# Nanobody mutations against a bacterial TPM domain-containing protein

Target sequence: MLNALANPLLVDEADLLKPDQEKALLAKLKDVSKRQKCDVVVVTVKSLEGKSAQDFADDYFDYNGYGQGKNHDGVLFLISMVERKWHISTTGYGITAFTDAGLDYLSKQFLPDLKDGDYNAAFTTYAEQCDEFLTQARKGQPYDVKKSP

Starting nanobody, numbered sequentially: QLQLQESGPGLVKPSETLSLTCTVSGGSVLDRDYIWGWIRQPPGKGLEWIGHIYYSGKTFYNPSLENRVTISVDTSKNQFSLKLSSVTAADTAVYYCARGGDVFRKDSEPDSFYRGQGTLVTVSS

Here is the predicted structure of the unmutated complex.
């Protein structure tokens, strides 16, 4: 079992990505997370094993020590393949940057790729959009019902 | 007018392989908009997902069963199947074949599956 502090920003337990795609996506997640001072995380799992997607994602974030700074700033995208569920967990500044309306908009950008089985495209879109959302929130203008990207 | 019909033996001996087939009519197992899978309900218990197969041919199985389960598709007969090896009395259940949508859902979104009427499989000496 890996130590929680050593867990990477990409955990592809469901084995959805090719090795070169994993490497490229991890590099992108690291770059965004460093510049934004907010962990941007992707987790794929085979099964939720009886948990809700929300509980699984929240527990995964907390137990693996994700999040930057004293407020544990982060955003984590979870998908499960048996249950075919997704959830985006937000902590610290992530809560400010990713409002409910913003997350609804964001999901519309990646859900078609998930449906088509293009997981690399879906996760790349997620990472790029998280960068944009965090940038906008740093300007004092987080995306919400009245403002969208 | 989709119909899903389970077929296979209702009695299976311990240690043998449970084998079921689902015949699809009014739809196609090749339809990219759907996934095809198996669910079971042991007596007095809730529904338990066994697994499903995606259009790509990739399968995902409940981890509690994954070492014993195979789901496959026979496109020429418009059928998909379940094999569960090394059965015990704990595998006695009503087995359903099912068609689900290929979209991922949030916790708050309804789980929408079309399932057959089910077939009881008893594991007994």
């Amino acid at each position: 079992m890996l130590n929680a502090l050593a867990n990477p920003l990409l955990v592809d337990e469901a084995d959805l990505l090719k090795p070169d795609q994993e490497k490229a996506l991890l590099a992108k997640l690291k770059d965004v997370s460093k510049r934004q001072k907010c962990d941007v995380v992707v987790v794929t799992v085979k099964s939720l094993e009886g948990k809700s997607a929300q509980d699984f994602a929240d527990d995964y974030f907390d137990y693996n020590g994700y999040g930057q700074g004293k407020n544990h700033d982060g955003v984590l995208f979870l998908i499960s393949m048996v249950e075919r569920k997704w959830h985006i967990s937000t902590t610290g500044y992530g809560i400010t940057a990713f409002t409910d309306a913003g997350l609804d908009y964001l999901s519309k950008q990646f859900l078609p790729d998930l449906k088509d089985g293009d997981y690399n495209a879906a996760f790349t879109t997620y990472a790029e959009q998280c960068d944009e959302f965090l940038t906008q929130a740093r300007k004092g203008q987080p995306y919400d019902v009245k403002k969208s990207p | 007018q989709l119909q899903l019909q389970e077929s296979g033996p209702g009695l299976v001996k311990p240690s043998e392989t449970l084998s079921l087939t689902c015949t699809v009519s009014g739809g196609s197992v090749l339809d990219r908009d759907y996934i095809w899978g198996w669910i079971r309900q042991p007596p007095g218990k809730g529904l338990e997902w066994i697994g499903h197969i995606y259009y790509s041919g990739k399968t995902f199985y409940n981890p509690s069963l994954e070492n014993r389960v195979t789901i496959s598709v026979d496109t020429s007969k418009n059928q998909f199947s379940l094999k569960l090896s090394s059965v015990t009395a704990a595998d006695t259940a009503v087995y359903y074949c099912a068609r689900g949508g290929d979209v991922f859902r949030k916790d708050s979104e309804p789980d929408s599956f079309y399932r057959g009427q089910g077939t009881l499989v008893t594991v007994s000496s």

All structures and binding effects described here came from computational prediction, not from experiment.

## Design 1: F104V

Against the target, the F104V variant was predicted to perform far worse than the working design, initially the starting nanobody. In CDR3, F104 had nestled among target residues I79, M81, R84, K85, L114 and Y119. Valine yielded no reliable binding pose, possibly because it was too small for this largely hydrophobic pocket.

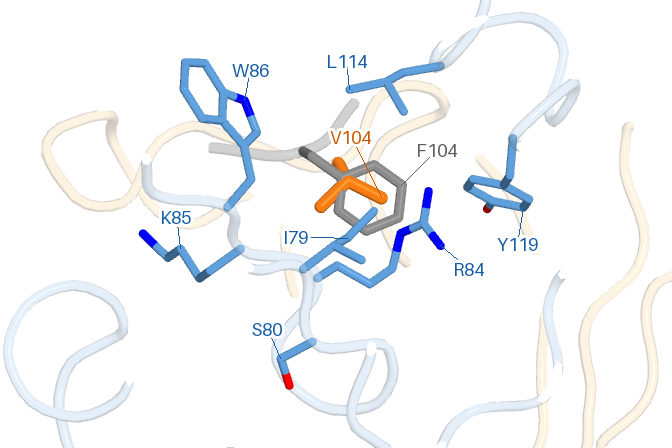
F104V (old side chain gray, new orange) with target residues in blue, including I79, R84, L114 and Y119. In every panel, a dashed line is a polar contact in that particular model; the text follows the consensus of the predictions, so the two can differ.

## Design 2: R105G

If tested, R105G was expected to come out behind the working design. This CDR3 position kept its backbone hydrogen bonds with target R84 and W86 but lost the arginine's bond to the target E83 backbone. Glycine may have made the paired segment too flexible.

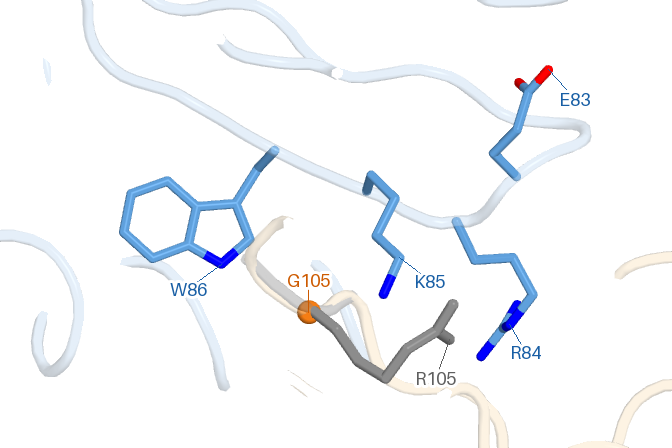
R105G with target E83, R84, K85 and W86.

## Design 3: H52Y

The modeled complex suggested that H52Y left binding about level with the working design, and it was not kept. In CDR2, tyrosine preserved the histidine's contacts with target M81, V82 and R84 and added a hydrogen bond to R84. Binder Y54 lost its hold on target M81 and R84, perhaps offsetting that gain.

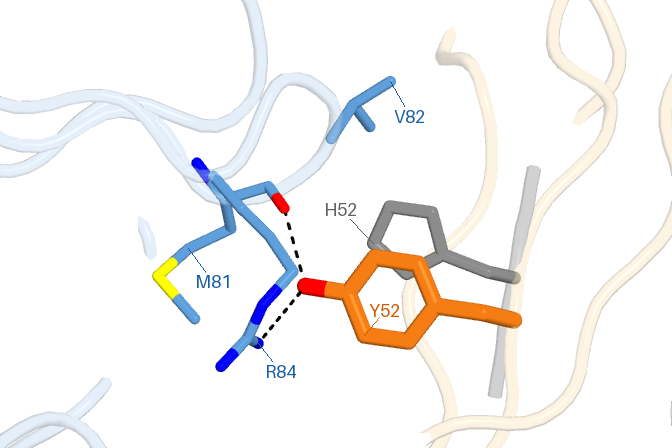
H52Y with target M81, V82 and R84.

## Design 4: D107I

The D107I variant was predicted to fare far worse than the working design. The CDR3 aspartate had hydrogen-bonded to the backbone of target A53 and Q54 and formed a salt bridge with target K85. Isoleucine offered only packing and the pose shifted, suggesting that this site needed a polar partner.

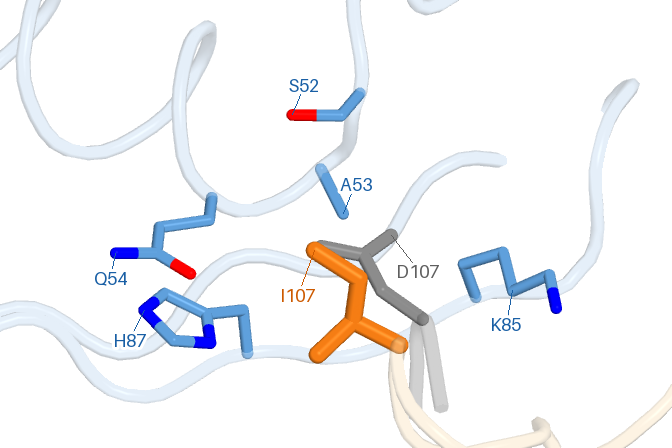
D107I with target S52, A53, Q54 and K85.

## Design 5: F104Q

In a test, F104Q was expected to fall far behind the working design. The ring's contacts gave way to a complex that could not be modeled with confidence. A flexible, polar amide probably made a poor partner for target I79, M81 and L114.

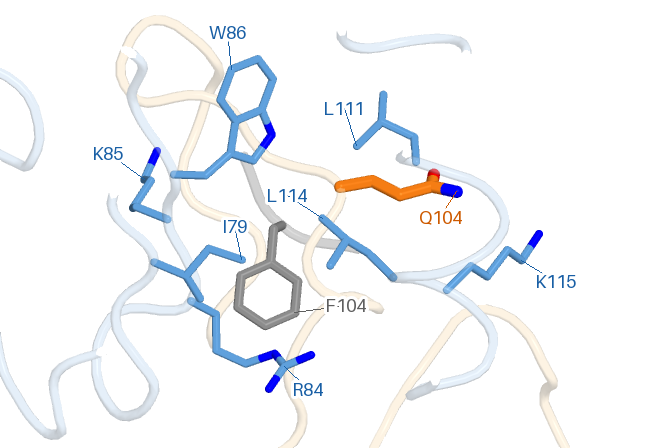
F104Q with target I79, R84, W86 and L114.

## Design 6: D107E

Modeling suggested that D107E loosened binding relative to the working design. Glutamate still hydrogen-bonded to the target A53 backbone but lost the links to target Q54 and K85. Negative charge alone was apparently insufficient, with the longer side chain misplacing the carboxylate.

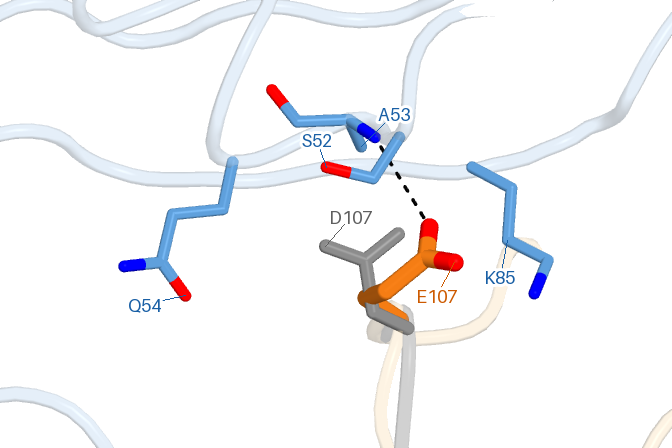
D107E with target S52, A53, Q54 and K85.

## Design 7: F104D

The F104D variant performed far worse than the working design in the prediction. No dependable pose emerged. Occupying the ring's pocket would have meant burying a charge among nonpolar target side chains, which was probably too costly.

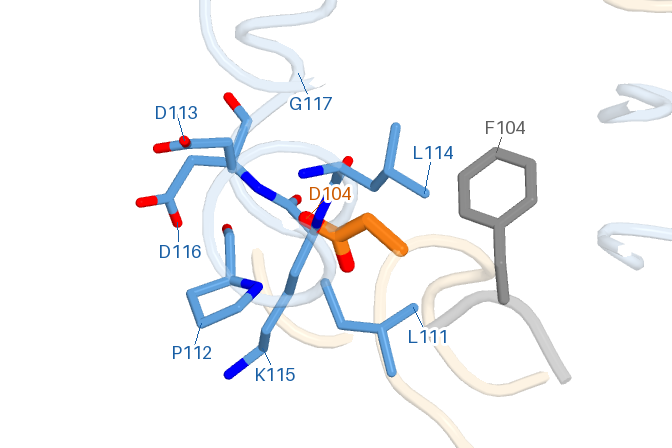
F104D laid onto the earlier design's pose, with target L111 through G117.

## Design 8: R105Q

If tested, R105Q was expected to come out ahead of the working design, and it was carried forward. Like glycine, glutamine kept the backbone pairing with target R84 and W86 and lost the bond to target E83, but it may have held the loop more firmly. Elsewhere, binder R32 and Y55 gained contacts with target D116, while binder D107 lost its salt bridge, so the source of the gain was uncertain.

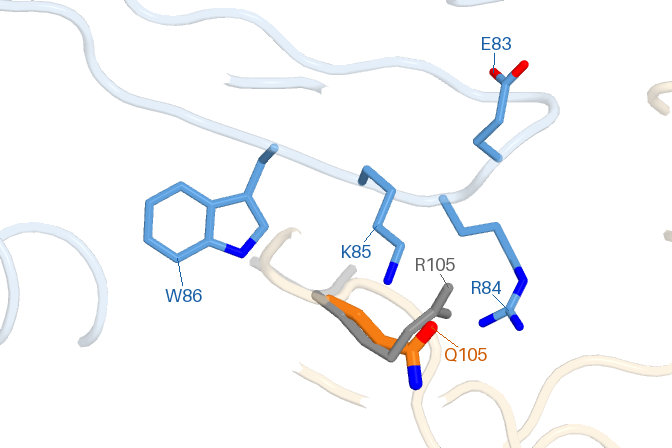
R105Q with target E83, R84, K85 and W86.

## Design 9: F104R

The model indicated that F104R greatly weakened binding versus the working design, which now carried Q105. Phenylalanine had rested against target I79, M81, R84 and L114, whereas the arginine variant could not be placed reliably. Bulk apparently did not help when it came with a charge.

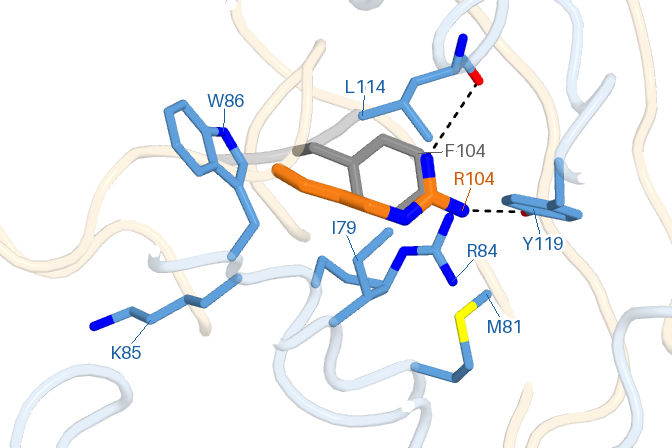
F104R with target I79, M81, R84 and L114.

## Design 10: H52K

Against the target, the H52K variant was predicted to do far worse than the working design. Lysine gave up the histidine's contacts with target M81 and R84 and engaged only V82, while binder R32 and D33 lost their salt bridges. Since tyrosine had been tolerated, a ring may have suited this spot better than a positive charge near target R84.

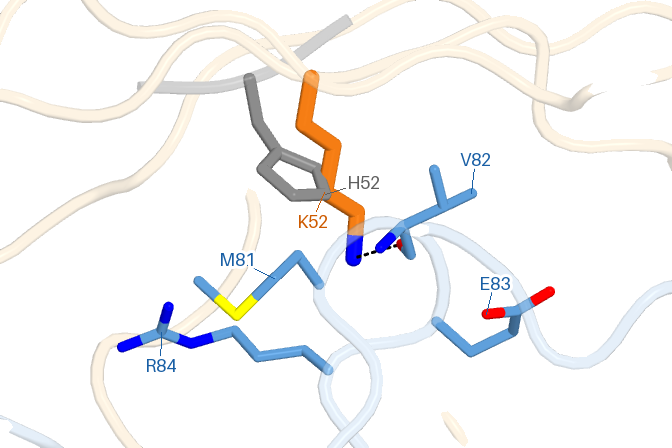
H52K with target M81, V82, E83 and R84.

## Design 11: F104L

F104L was expected to trail the working design by a wide margin if tested. Leucine still touched target I79 and R84 but no longer reached M81 or L114, and the pose shifted. Hydrophobicity without the ring's size and flat shape seemed inadequate.

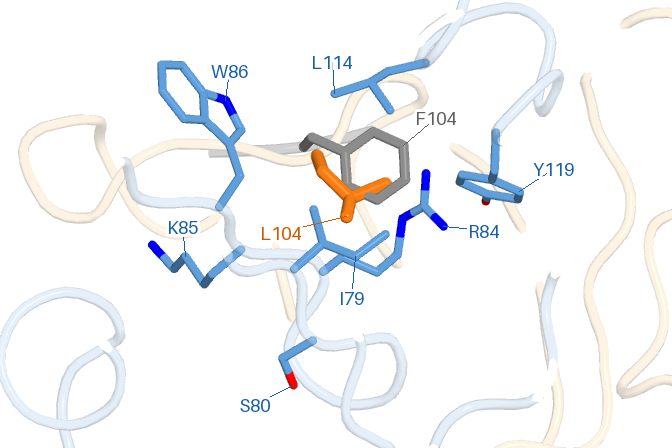
F104L with target I79, R84, K85 and W86.

## Design 12: F113D

The modeled complex suggested that F113D bound much more loosely than the working design. Both residues at this CDR3 position only grazed target R84, so direct contacts did not explain the result. Binder R32 and Y55 lost contact with target D116, hinting at an indirect effect on loop placement.

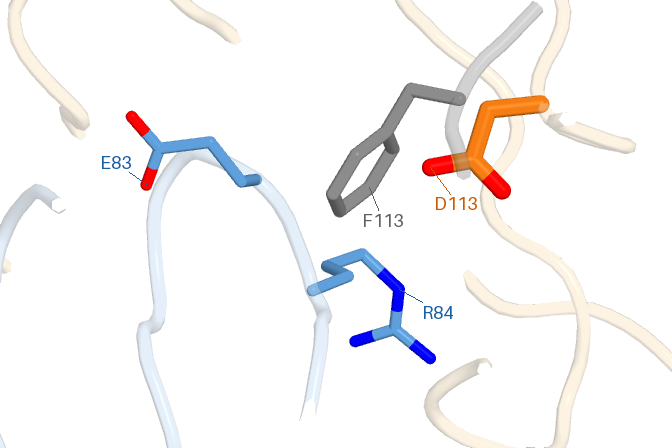
F113D with target E83 and R84, the old binder laid onto the new pose.

## Design 13: F60N

The F60N variant was predicted to outperform the working design, and the mutation was carried forward alongside R105Q. In CDR2, phenylalanine had leaned on target K46 and M81, whereas asparagine hydrogen-bonded to the target K115 backbone in a shifted pose. Binder framework residues I39 and L47 now met target V82, and binder W49 met target M81, while binder R32 and D33 lost their salt bridges. The benefit may have come from this reseating as much as from the new bond.

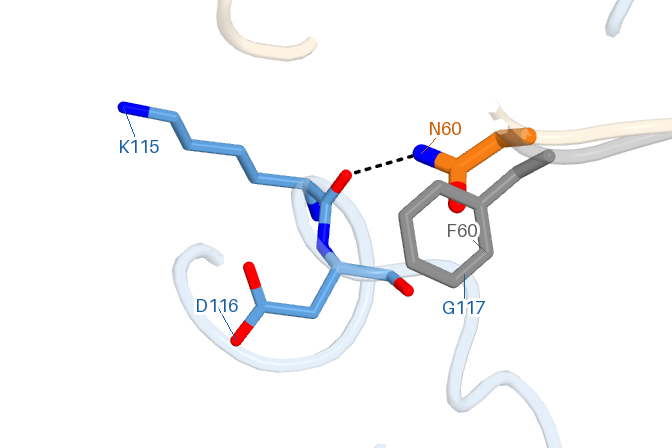
F60N with target K115, D116 and G117, the old binder laid onto the new pose.

## Design 14: F104T

If tested, F104T was expected to finish far behind the updated working design. Threonine gained contacts with target W86 but lost the ring's packing against target M81 and L114. Binder D107 also lost its bonds to target Q54 and K85, suggesting that an underfilled pocket disturbed more of the loop.

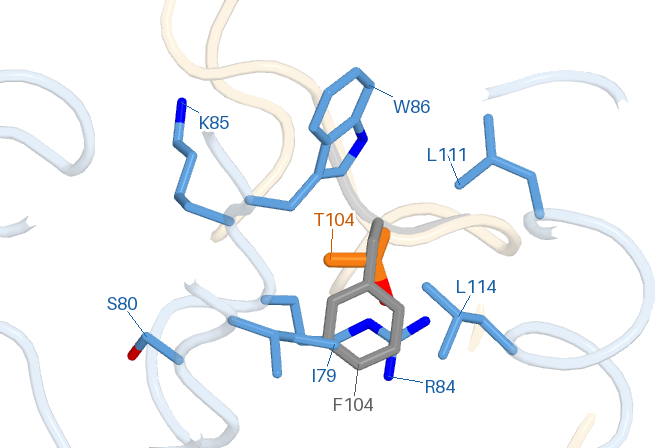
F104T with target I79, R84, K85 and W86.

## Design 15: F104V

Modeling suggested that F104V, now combined with N60 and Q105, sharply weakened binding versus the working design. Valine reached target I79, R84, W86 and L114 but lacked the ring's contacts with M81 and K85. Even in the new pose, a small nonpolar residue seemed unable to span the pocket.

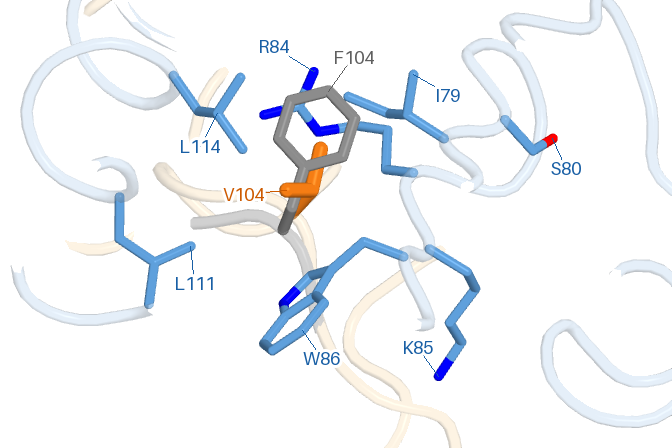
F104V with target I79, R84, W86 and L114.

## Design 16: D107L

The D107L variant was predicted to perform far worse than the working design. Leucine lay against target A53, K85 and H87 and gained backbone pairing with W86, but the aspartate's hydrogen bonds and salt bridge disappeared. As with isoleucine, packing apparently could not replace them.

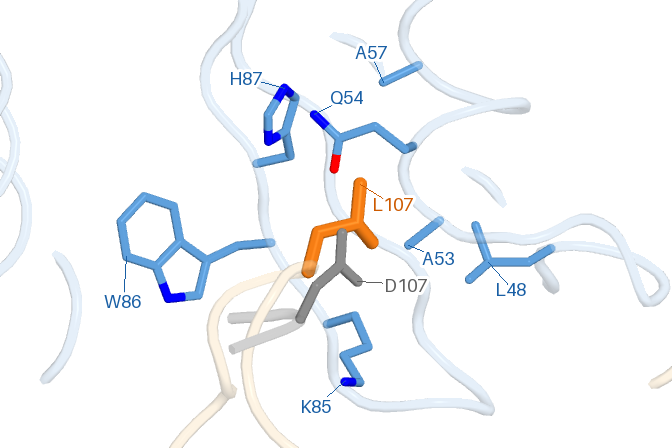
D107L with target A53, K85, W86 and H87.

## Design 17: D102S

In a test, D102S was expected to come out behind the working design. Serine preserved this CDR3 position's backbone hydrogen bond to target R84 but lost the salt bridge to target K115, and binder N60 also let go of K115. A weaker grip on that lysine was the likely cost.

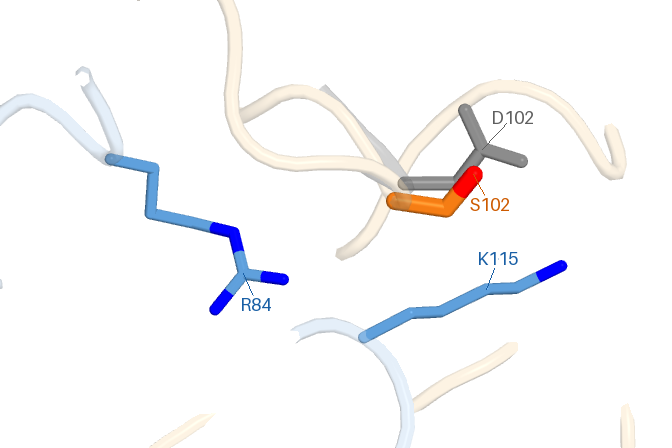
D102S with target R84 and K115.

## The resulting nanobody

The best design carried F60N and R105Q. It was predicted to bind far better than the starting nanobody, and its interface was modeled with confidence.

Final sequence: QLQLQESGPGLVKPSETLSLTCTVSGGSVLDRDYIWGWIRQPPGKGLEWIGHIYYSGKTNYNPSLENRVTISVDTSKNQFSLKLSSVTAADTAVYYCARGGDVFQKDSEPDSFYRGQGTLVTVSS

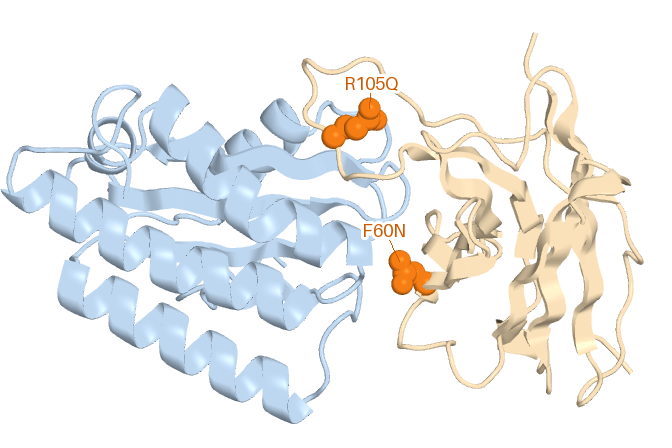
The final complex, with the target pale blue, the binder pale orange and the mutated side chains as orange spheres.

## What the target wanted from a binder

The predictions favored an interface anchored by CDR3: phenylalanine at 104 in the pocket around target I79, M81 and L114, aspartate at 107 against target A53, Q54 and K85, and aspartate at 102 beside target K115. Binder position 105 paired through its backbone with target R84 and W86, and glutamine served better there than arginine or glycine. In CDR2, asparagine was preferred at 60, in a pose that brought hydrophobic framework residues onto target M81 and V82. Histidine and tyrosine were comparable at binder position 52 in the original pose.

On the binder, the predictions disfavored smaller, polar or charged replacements at 104, longer or nonpolar side chains at 107, glycine at 105, serine at 102, lysine at 52 and aspartate at 113.